# Side-chain requirements of a minibinder against a Nannocystis ArsR family regulator

This site on an ArsR family transcriptional regulator from Nannocystis posed a problem of mixed chemistry: its nonpolar side chains lay among histidines and residues of both charges. A binder had to cover the former without depriving the latter of water or polar partners.

Target sequence: MAEMPRELFSATSAEGDPLSPGAKVVLAYLWTFVDANLAATYRNRKGPAKAPRVICDAEEIGKVFQIDAEAVRRHLRALKDAGYAVHHQDDSDSSLALLDGKHRDEYLKVFGPKA

Starting 75-residue minibinder: GLSPKEKRKAEERLESIIVEFLQYMDEFYEIEEREGKEAAKRALERLKDEFLRKHKADLTEDEIDKFKRGFDDLA

In silico complex, binder last:
């Protein structure tokens, strides 16, 4: 039985403020596509390049949550700004590499906002 | 400033470069695992120089500094 990481409930912006409930729900939804054992293995790796990748389609996600795609795009933007995802466009496919734990923290050291 | 379309295009370019940076981080750690910490430290300067040579024309000075710090933090 896969268990949702507790980090999803406490997800924060790069500044440490709680993310909106909508952004947290979208993040949790994205993690449902990742096998729990693979997620745990990724969390124990030193490097982030093997981060799980999920196809990202704001229209499809919007259909799931019954919200418009622009609302989804705002949530996805918040997740990217907070270091929980890195967008990758590969030909016709848009995907997100999902970061958490130390990999998210390392990402923010480099790309987090300057005060 | 930039139009919304131009901002989106610039973001997509930077995101692509970030994805490559993650691959360089993985290479550093693979060298460390296979050949030890001293070999990885020696490789770090090569990896940093190679990455920056490939991408610096597409990065601002602030972005270049961020990537440099990113490499230096690996050691």
């Amino acid at each position: 039985m896969a268990e949702m990481p507790r980090e999803l409930f406490s997800a924060t912006s790069a500044e440490g403020d709680p993310l909106s409930p909508g952004a947290k729900v979208v993040l949790a939804y994205l993690w449902t596509f990742v096998d729990a054992n693979l997620a745990a293995t990724y969390r124990n790796r030193k490097g982030p390049a093997k981060a799980p990748r999920v196809i990202c389609d704001a229209e499809e996600i919007g259909k799931v949550f019954q919200i418009d795609a622009e609302a989804v795009r705002r949530h996805l933007r918040a997740l990217k700004d907070a270091g929980y995802a890195v967008h990758h466009q590969d030909d016709s496919d848009s995907s997100l590499a999902l970061l958490d734990g130390k990999h998210r923290d390392e990402y923010l050291k480099v790309f987090g906002p300057k005060a | 400033g930039l139009s919304p379309k131009e901002k989106r295009k610039a973001e997509e370019r930077l995101e692509s470069i970030i994805v490559e940076f993650l691959q360089y981080m993985d290479e550093f750690y693979e060298i460390e695992e296979r050949e030890g910490k001293e070999a990885a430290k020696r490789a770090l300067e090569r990896l940093k120089d190679e990455f920056l040579r490939k991408h610096k024309a597409d990065l601002t000075e602030d972005e270049i500094d961020k990537f440099k710090r990113g490499f230096d933090d690996l050691a």

All structures and effects on binding were computed, and none was measured experimentally. The binder initially engaged the target mainly through helix 1, with support from helix 3. Each step was compared with the template, the best design up to that point.

## 1. Positions 19, 32 and 73

Asparagine in place of Val19, with glutamine in place of both Glu32 and Asp73, was predicted to be tolerated. In helix 1, residue 19 shifted from target His88 to Val86, and residue 32 lost an apparently dispensable salt bridge to target Lys46. Residue 73, in helix 3, still only grazed target Lys109. The template was unchanged.

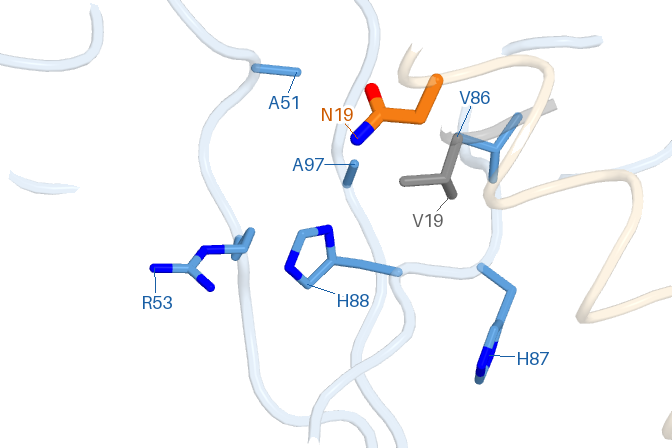
Asparagine (orange) in place of Val19 (gray), with target Val86, His88 and Ala97 (blue). Only one of the repeated predictions is pictured each time, with dashes for its possible hydrogen bonds; a bond that most other predictions lack is treated as absent in the text.

## 2. Positions 23, 37 and 66

Aspartate in place of Gln23, proline in place of Lys37 and arginine in place of Lys66 were expected to enhance affinity greatly. Arg66, in helix 3, rested against target Val110, which the lysine had only brushed. Asp23 brought a plausibly favorable negative charge near target Lys50 and Arg53, while Pro37, in helix 2, made no lasting contact. Binder Leu14 also gained packing against target Phe111, as did binder Glu15 and Val19 against target Val86. No single mutation could be credited, and all three entered the template.

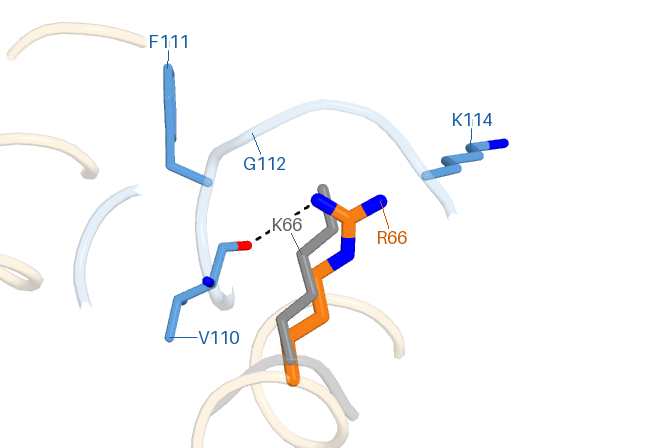
Arginine in place of Lys66, beside target Val110 and Phe111.

## 3. Position 15

Glutamine in place of Glu15 was predicted to be damaging and was discarded. The amide kept the packing against target Lys80 and Val86 and the hydrogen bond to the His87 backbone, but lost the Lys80 salt bridge and the His87 packing. Since the two side chains are similar in size, the charge probably mattered.

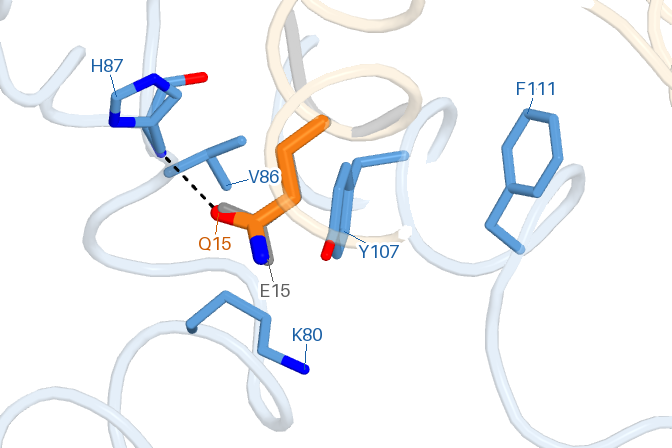
Glutamine in place of Glu15, with target Lys80, Val86 and His87.

## 4. Position 11

With leucine in place of Glu11, affinity was expected to fall sharply, and the template was kept. The variant could not be placed reliably on the target. This helix 1 glutamate had paired with target Arg77 at the start, suggesting a role for its charge, but its marginal contact with target Lys80 in the template did not explain so large an effect.

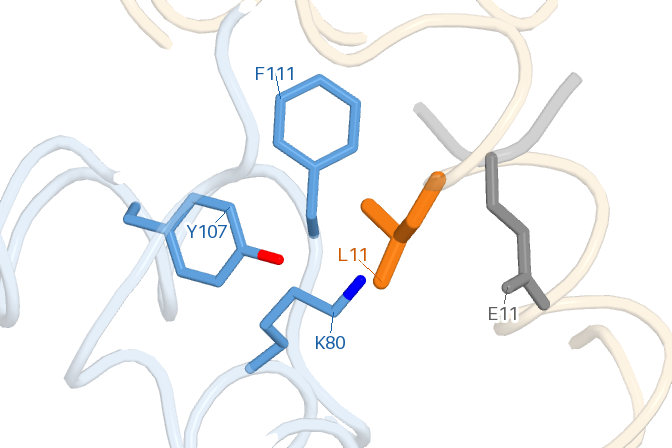
Leucine in place of Glu11, with target Lys80, Tyr107 and Phe111.

## 5. Positions 12, 30 and 67

Glycine in place of Glu12, isoleucine in place of Glu30 and valine in place of Phe67 were predicted to be severely damaging, and were dropped. Ile30 and Val67 still reached target Pro48 and Val110, respectively. However, target His87 lost its packing with binder residue 12 and its backbone hydrogen bonds to binder Glu15 and Ser16. Glycine, being flexible, may have loosened this stretch of helix 1.

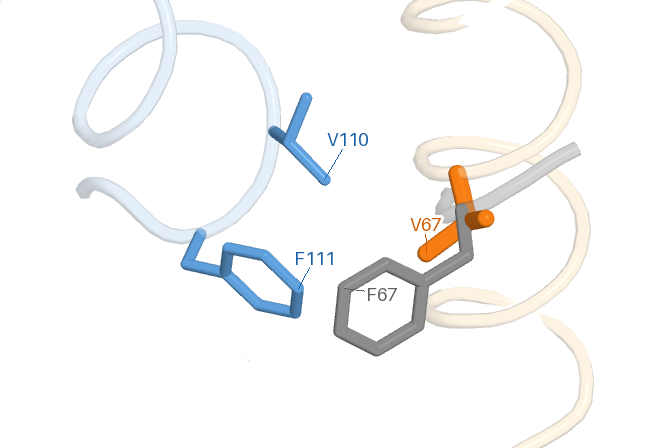
Valine in place of Phe67, beside target Val110 and Phe111.

## 6. Position 30

Aspartate in place of Glu30 left predicted affinity essentially unchanged. The shorter side chain preserved both the charge and the contact with target Pro48, and was not adopted.

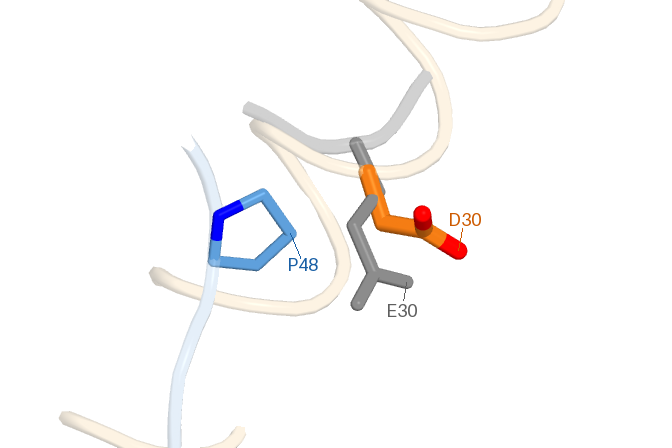
Aspartate in place of Glu30, beside target Pro48.

## 7. Positions 14, 19 and 30

Isoleucine in place of both Leu14 and Val19, with aspartate in place of Glu30, was expected to reduce affinity greatly. Ile14 still met target Phe111, but residue 19 lost target Ala97, and binder Glu15 and Ser16 lost their hydrogen bonds to the target His87 backbone. Because Asp30 alone had been tolerated, one or both isoleucines probably disturbed the seating of helix 1. The template stood.

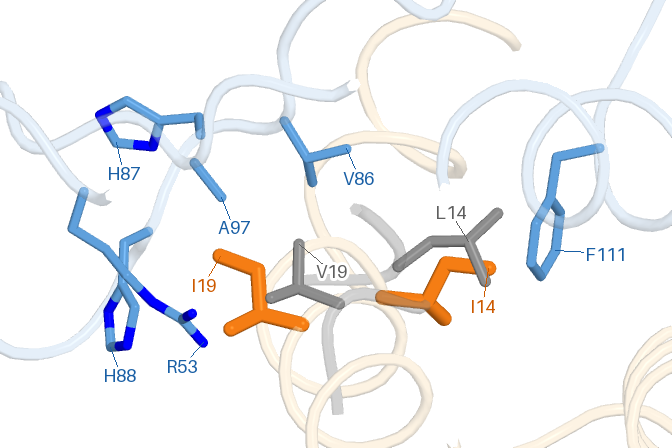
Isoleucine in place of Val19 and Leu14, with target Val86, His88, Ala97 and Phe111.

## 8. Positions 14, 23 and 29

Phenylalanine in place of Leu14, glutamine in place of Asp23 and histidine in place of Tyr29 formed a combination predicted to be highly damaging. In the template, which was retained, Leu14 lay against target Phe111, Asp23 approached basic target residues, and Tyr29 hydrogen-bonded to target Lys102. Without a dependable model of the new complex, the cause remained unresolved.

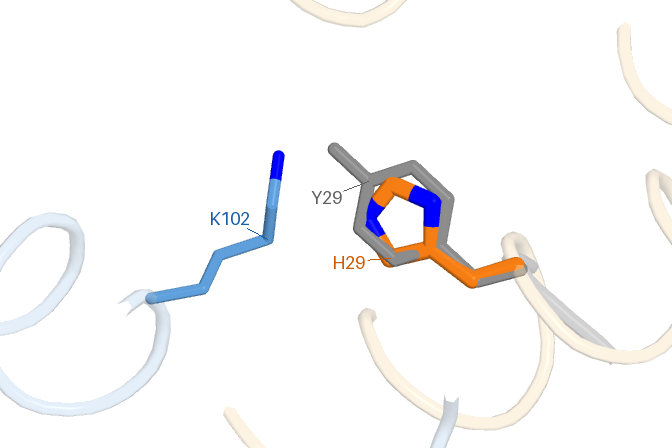
Histidine in place of Tyr29, superimposed on the template's pose near target Lys102.

## 9. Positions 14, 16 and 66

For tyrosine in place of both Leu14 and Ser16, with serine in place of Arg66, the prediction was a large loss of affinity. No reliable binding mode emerged, and the mutations were set aside. Ser16 had fitted closely against target His87, His88 and Gln89, where a ring may not have had room. Removing the arginine that covered target Val110 could also have contributed.

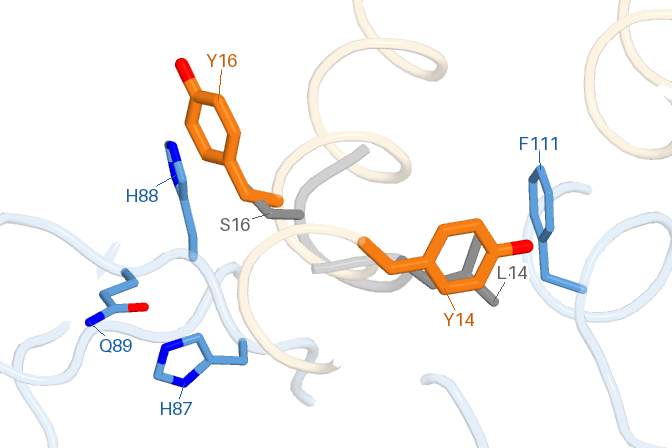
Tyrosine in place of Ser16 and Leu14, with target His87, His88, Gln89 and Phe111.

## 10. Position 19

Alanine in place of Val19 was expected to reduce affinity. Valine had spanned target Val86, His88 and Ala97, whereas alanine reached only His88, presumably leaving the patch underfilled. A new salt bridge from binder Glu15 to target Arg77 did not compensate, so valine stayed.

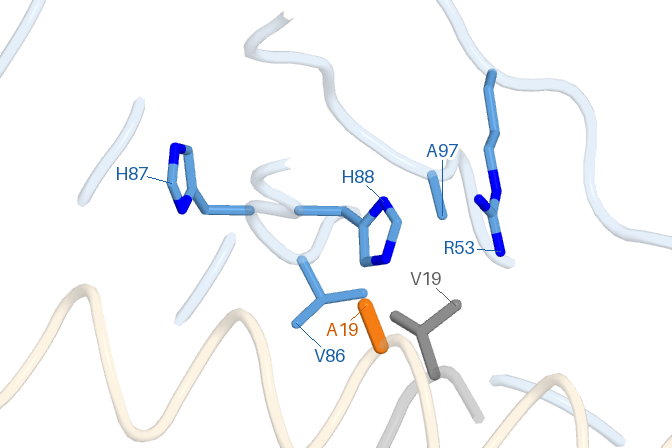
Alanine in place of Val19, facing target Val86, His88 and Ala97.

## 11. Positions 11, 14 and 25

Arginine in place of Glu11, lysine in place of Leu14 and glutamate in place of Met25 were predicted to be strongly damaging. Arg11 lay near target Arg77 and Glu25 near target Glu106, suggesting repulsion at two points along helix 1. The methionine's packing against target Lys102 and His103 disappeared, and Lys14 scarcely reached target Phe111. None was kept.

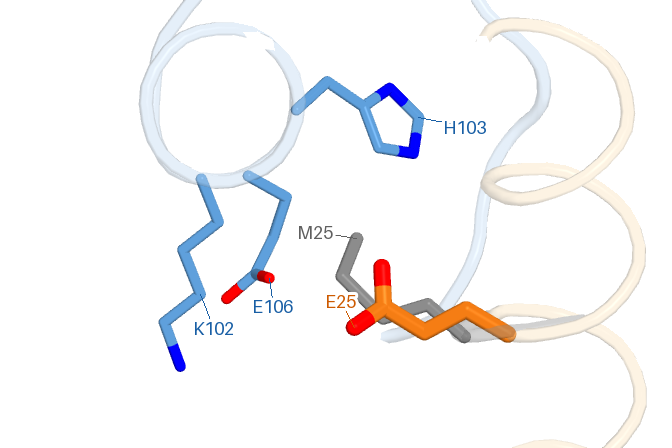
Glutamate in place of Met25, with target Lys102, His103 and Glu106.

## 12. Positions 16, 21 and 74

Asparagine in place of Ser16, lysine in place of Phe21 and tyrosine in place of Leu74 were expected to reduce affinity, and were not adopted. Target Glu106 gained a salt bridge from binder Lys21 and a hydrogen bond from Tyr74 in helix 3. These apparently failed to offset the losses, which included the packing of Phe21 against target Val110 and the main-chain hydrogen bond from residue 16 to target His87.

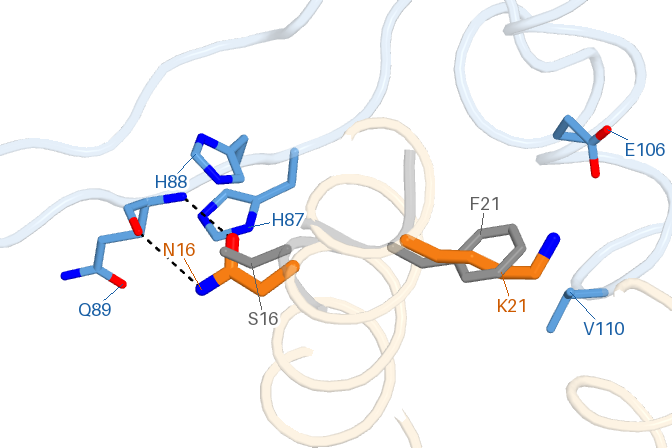
Asparagine in place of Ser16 and lysine in place of Phe21, with target His87, Gln89, Glu106 and Val110.

## 13. Positions 19, 33 and 66

With asparagine in place of Val19, arginine in place of Glu33 and leucine in place of Arg66, predicted affinity fell steeply. The binder's placement became uncertain, and the template remained. Val19 and Arg66 had both covered nonpolar target residues, while Glu33 had only skimmed target Pro48. Asn19 had been tolerated in step 1, so its companions or the different template may have been responsible.

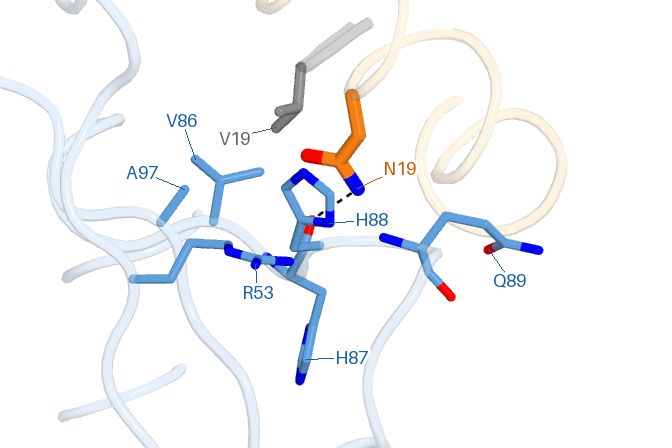
Asparagine in place of Val19, near target Val86, His88 and Ala97.

## 14. Positions 16, 21 and 67

Phenylalanine in place of Ser16, with tyrosine in place of both Phe21 and Phe67, was predicted to be very damaging and was rejected. As in step 9, a ring at position 16 coincided with an ill-defined complex, consistent with crowding. The tyrosines also added hydroxyls, which are costly to bury, where both phenylalanines had contacted target Val110.

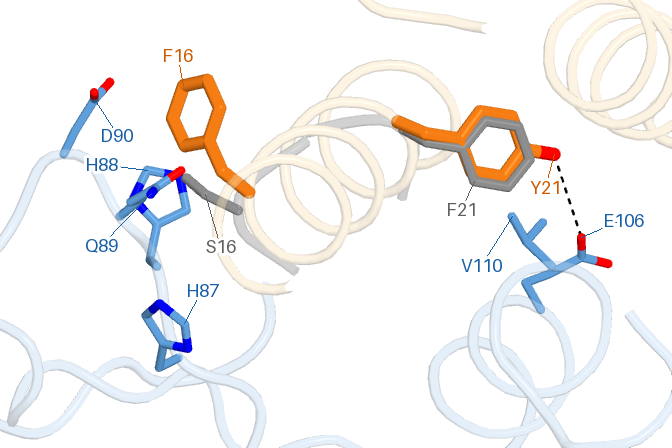
Phenylalanine in place of Ser16 and tyrosine in place of Phe21, with target His88, Gln89, Glu106 and Val110.

## 15. Position 68

Glutamate in place of Lys68 was predicted to be tolerated. Neither side chain engaged the target steadily from this helix 3 position, which probably explained the indifference to charge reversal. The template kept its lysine.

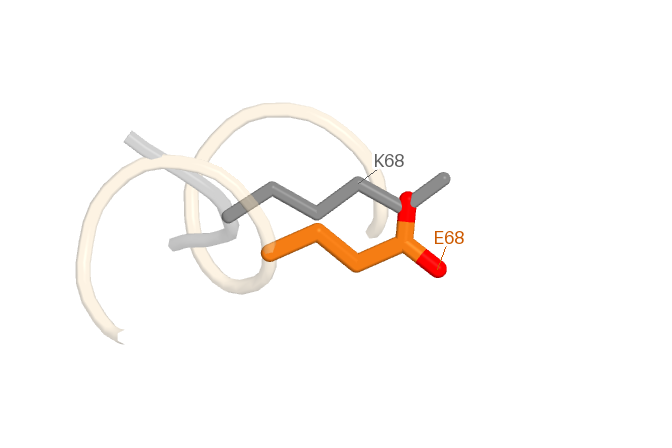
Glutamate in place of Lys68, with no target residue close enough to draw.

## 16. Positions 12, 29 and 67

Isoleucine in place of both Glu12 and Phe67, with histidine in place of Tyr29, was predicted to be highly advantageous. Ile12 extended its packing from target His87 to Ser92 and Asp93, and removed a negative charge beside this acidic loop. His29 kept the hydrogen bond to target Lys102 and added one to Glu106, while residue 67 moved from target Val110 to Phe111. Binder Glu15 lost its salt bridge to target Lys80 but gained another hydrogen bond to His87. All three mutations joined the template, their individual contributions unknown.

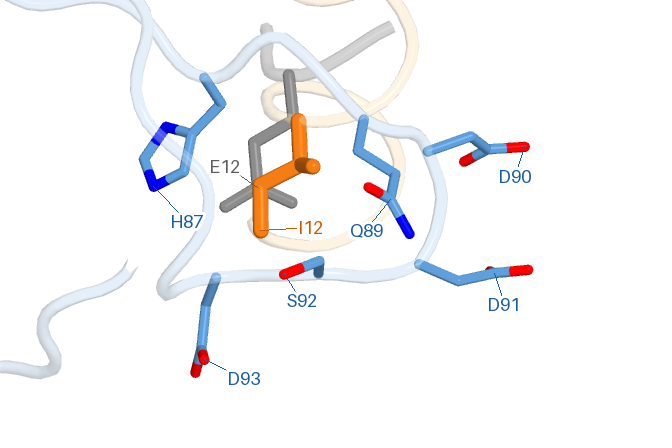
Isoleucine in place of Glu12, with target His87, Ser92 and Asp93.

## 17. Position 18

Alanine in place of Ile18 was expected to enhance affinity and was retained. The methyl group still contacted target Tyr107 and Phe111. Binder Leu22 and Arg66 gained packing against target His103 and Ala115, respectively, and binder Asp26 no longer lay near the like charge of target Glu106. The smaller residue may have let helix 1 settle better, although binder Leu74 lost contact with target Val110.

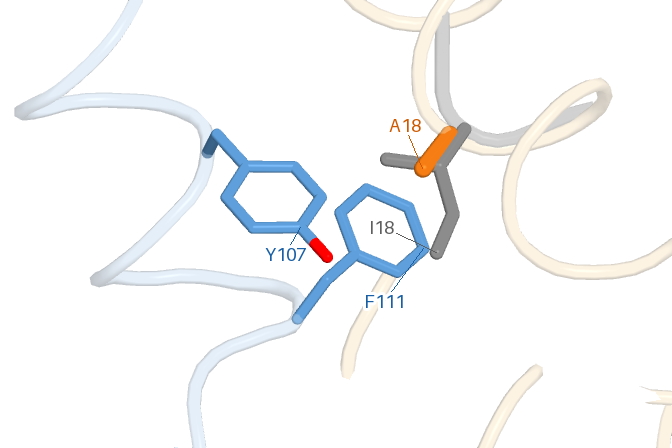
Alanine in place of Ile18, facing target Tyr107 and Phe111.

## The final design and the target's preferences

The best design, predicted to bind far more strongly than the starting one, combined the mutations of steps 2, 16 and 17.

Final sequence: GLSPKEKRKAEIRLESIAVEFLDYMDEFHEIEEREGPEAAKRALERLKDEFLRKHKADLTEDEIDRIKRGFDDLA

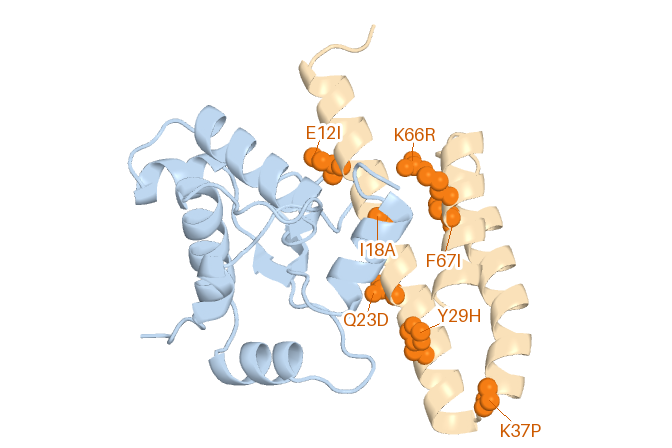
The final complex, with the target pale blue, the binder pale orange and the mutated side chains as orange spheres.

The predictions favored an interface carried by helix 1, with acidic residues facing basic ones: binder Glu11, Glu15 and Asp23 lay at target Arg77, Lys80 and Arg53, respectively. Nonpolar size preferences were local, with valine at 19 against target Val86, His88 and Ala97, but only alanine at 18 against target Tyr107 and Phe111. Mutations made only in combination gave more tentative support to a small serine at 16, isoleucine at 12, leucine at 14, phenylalanine at 21 and a hydrogen-bonding histidine at 29, with arginine at 66 and isoleucine at 67 in helix 3.

The predictions disfavored removing the charge at 11 or 15 and shrinking residue 19. Less certainly, they argued against glycine at 12, aromatic rings at 14 or 16, like charges facing target Arg77 or Glu106, and changes that cost the hydrogen bonds to the backbone of target His87.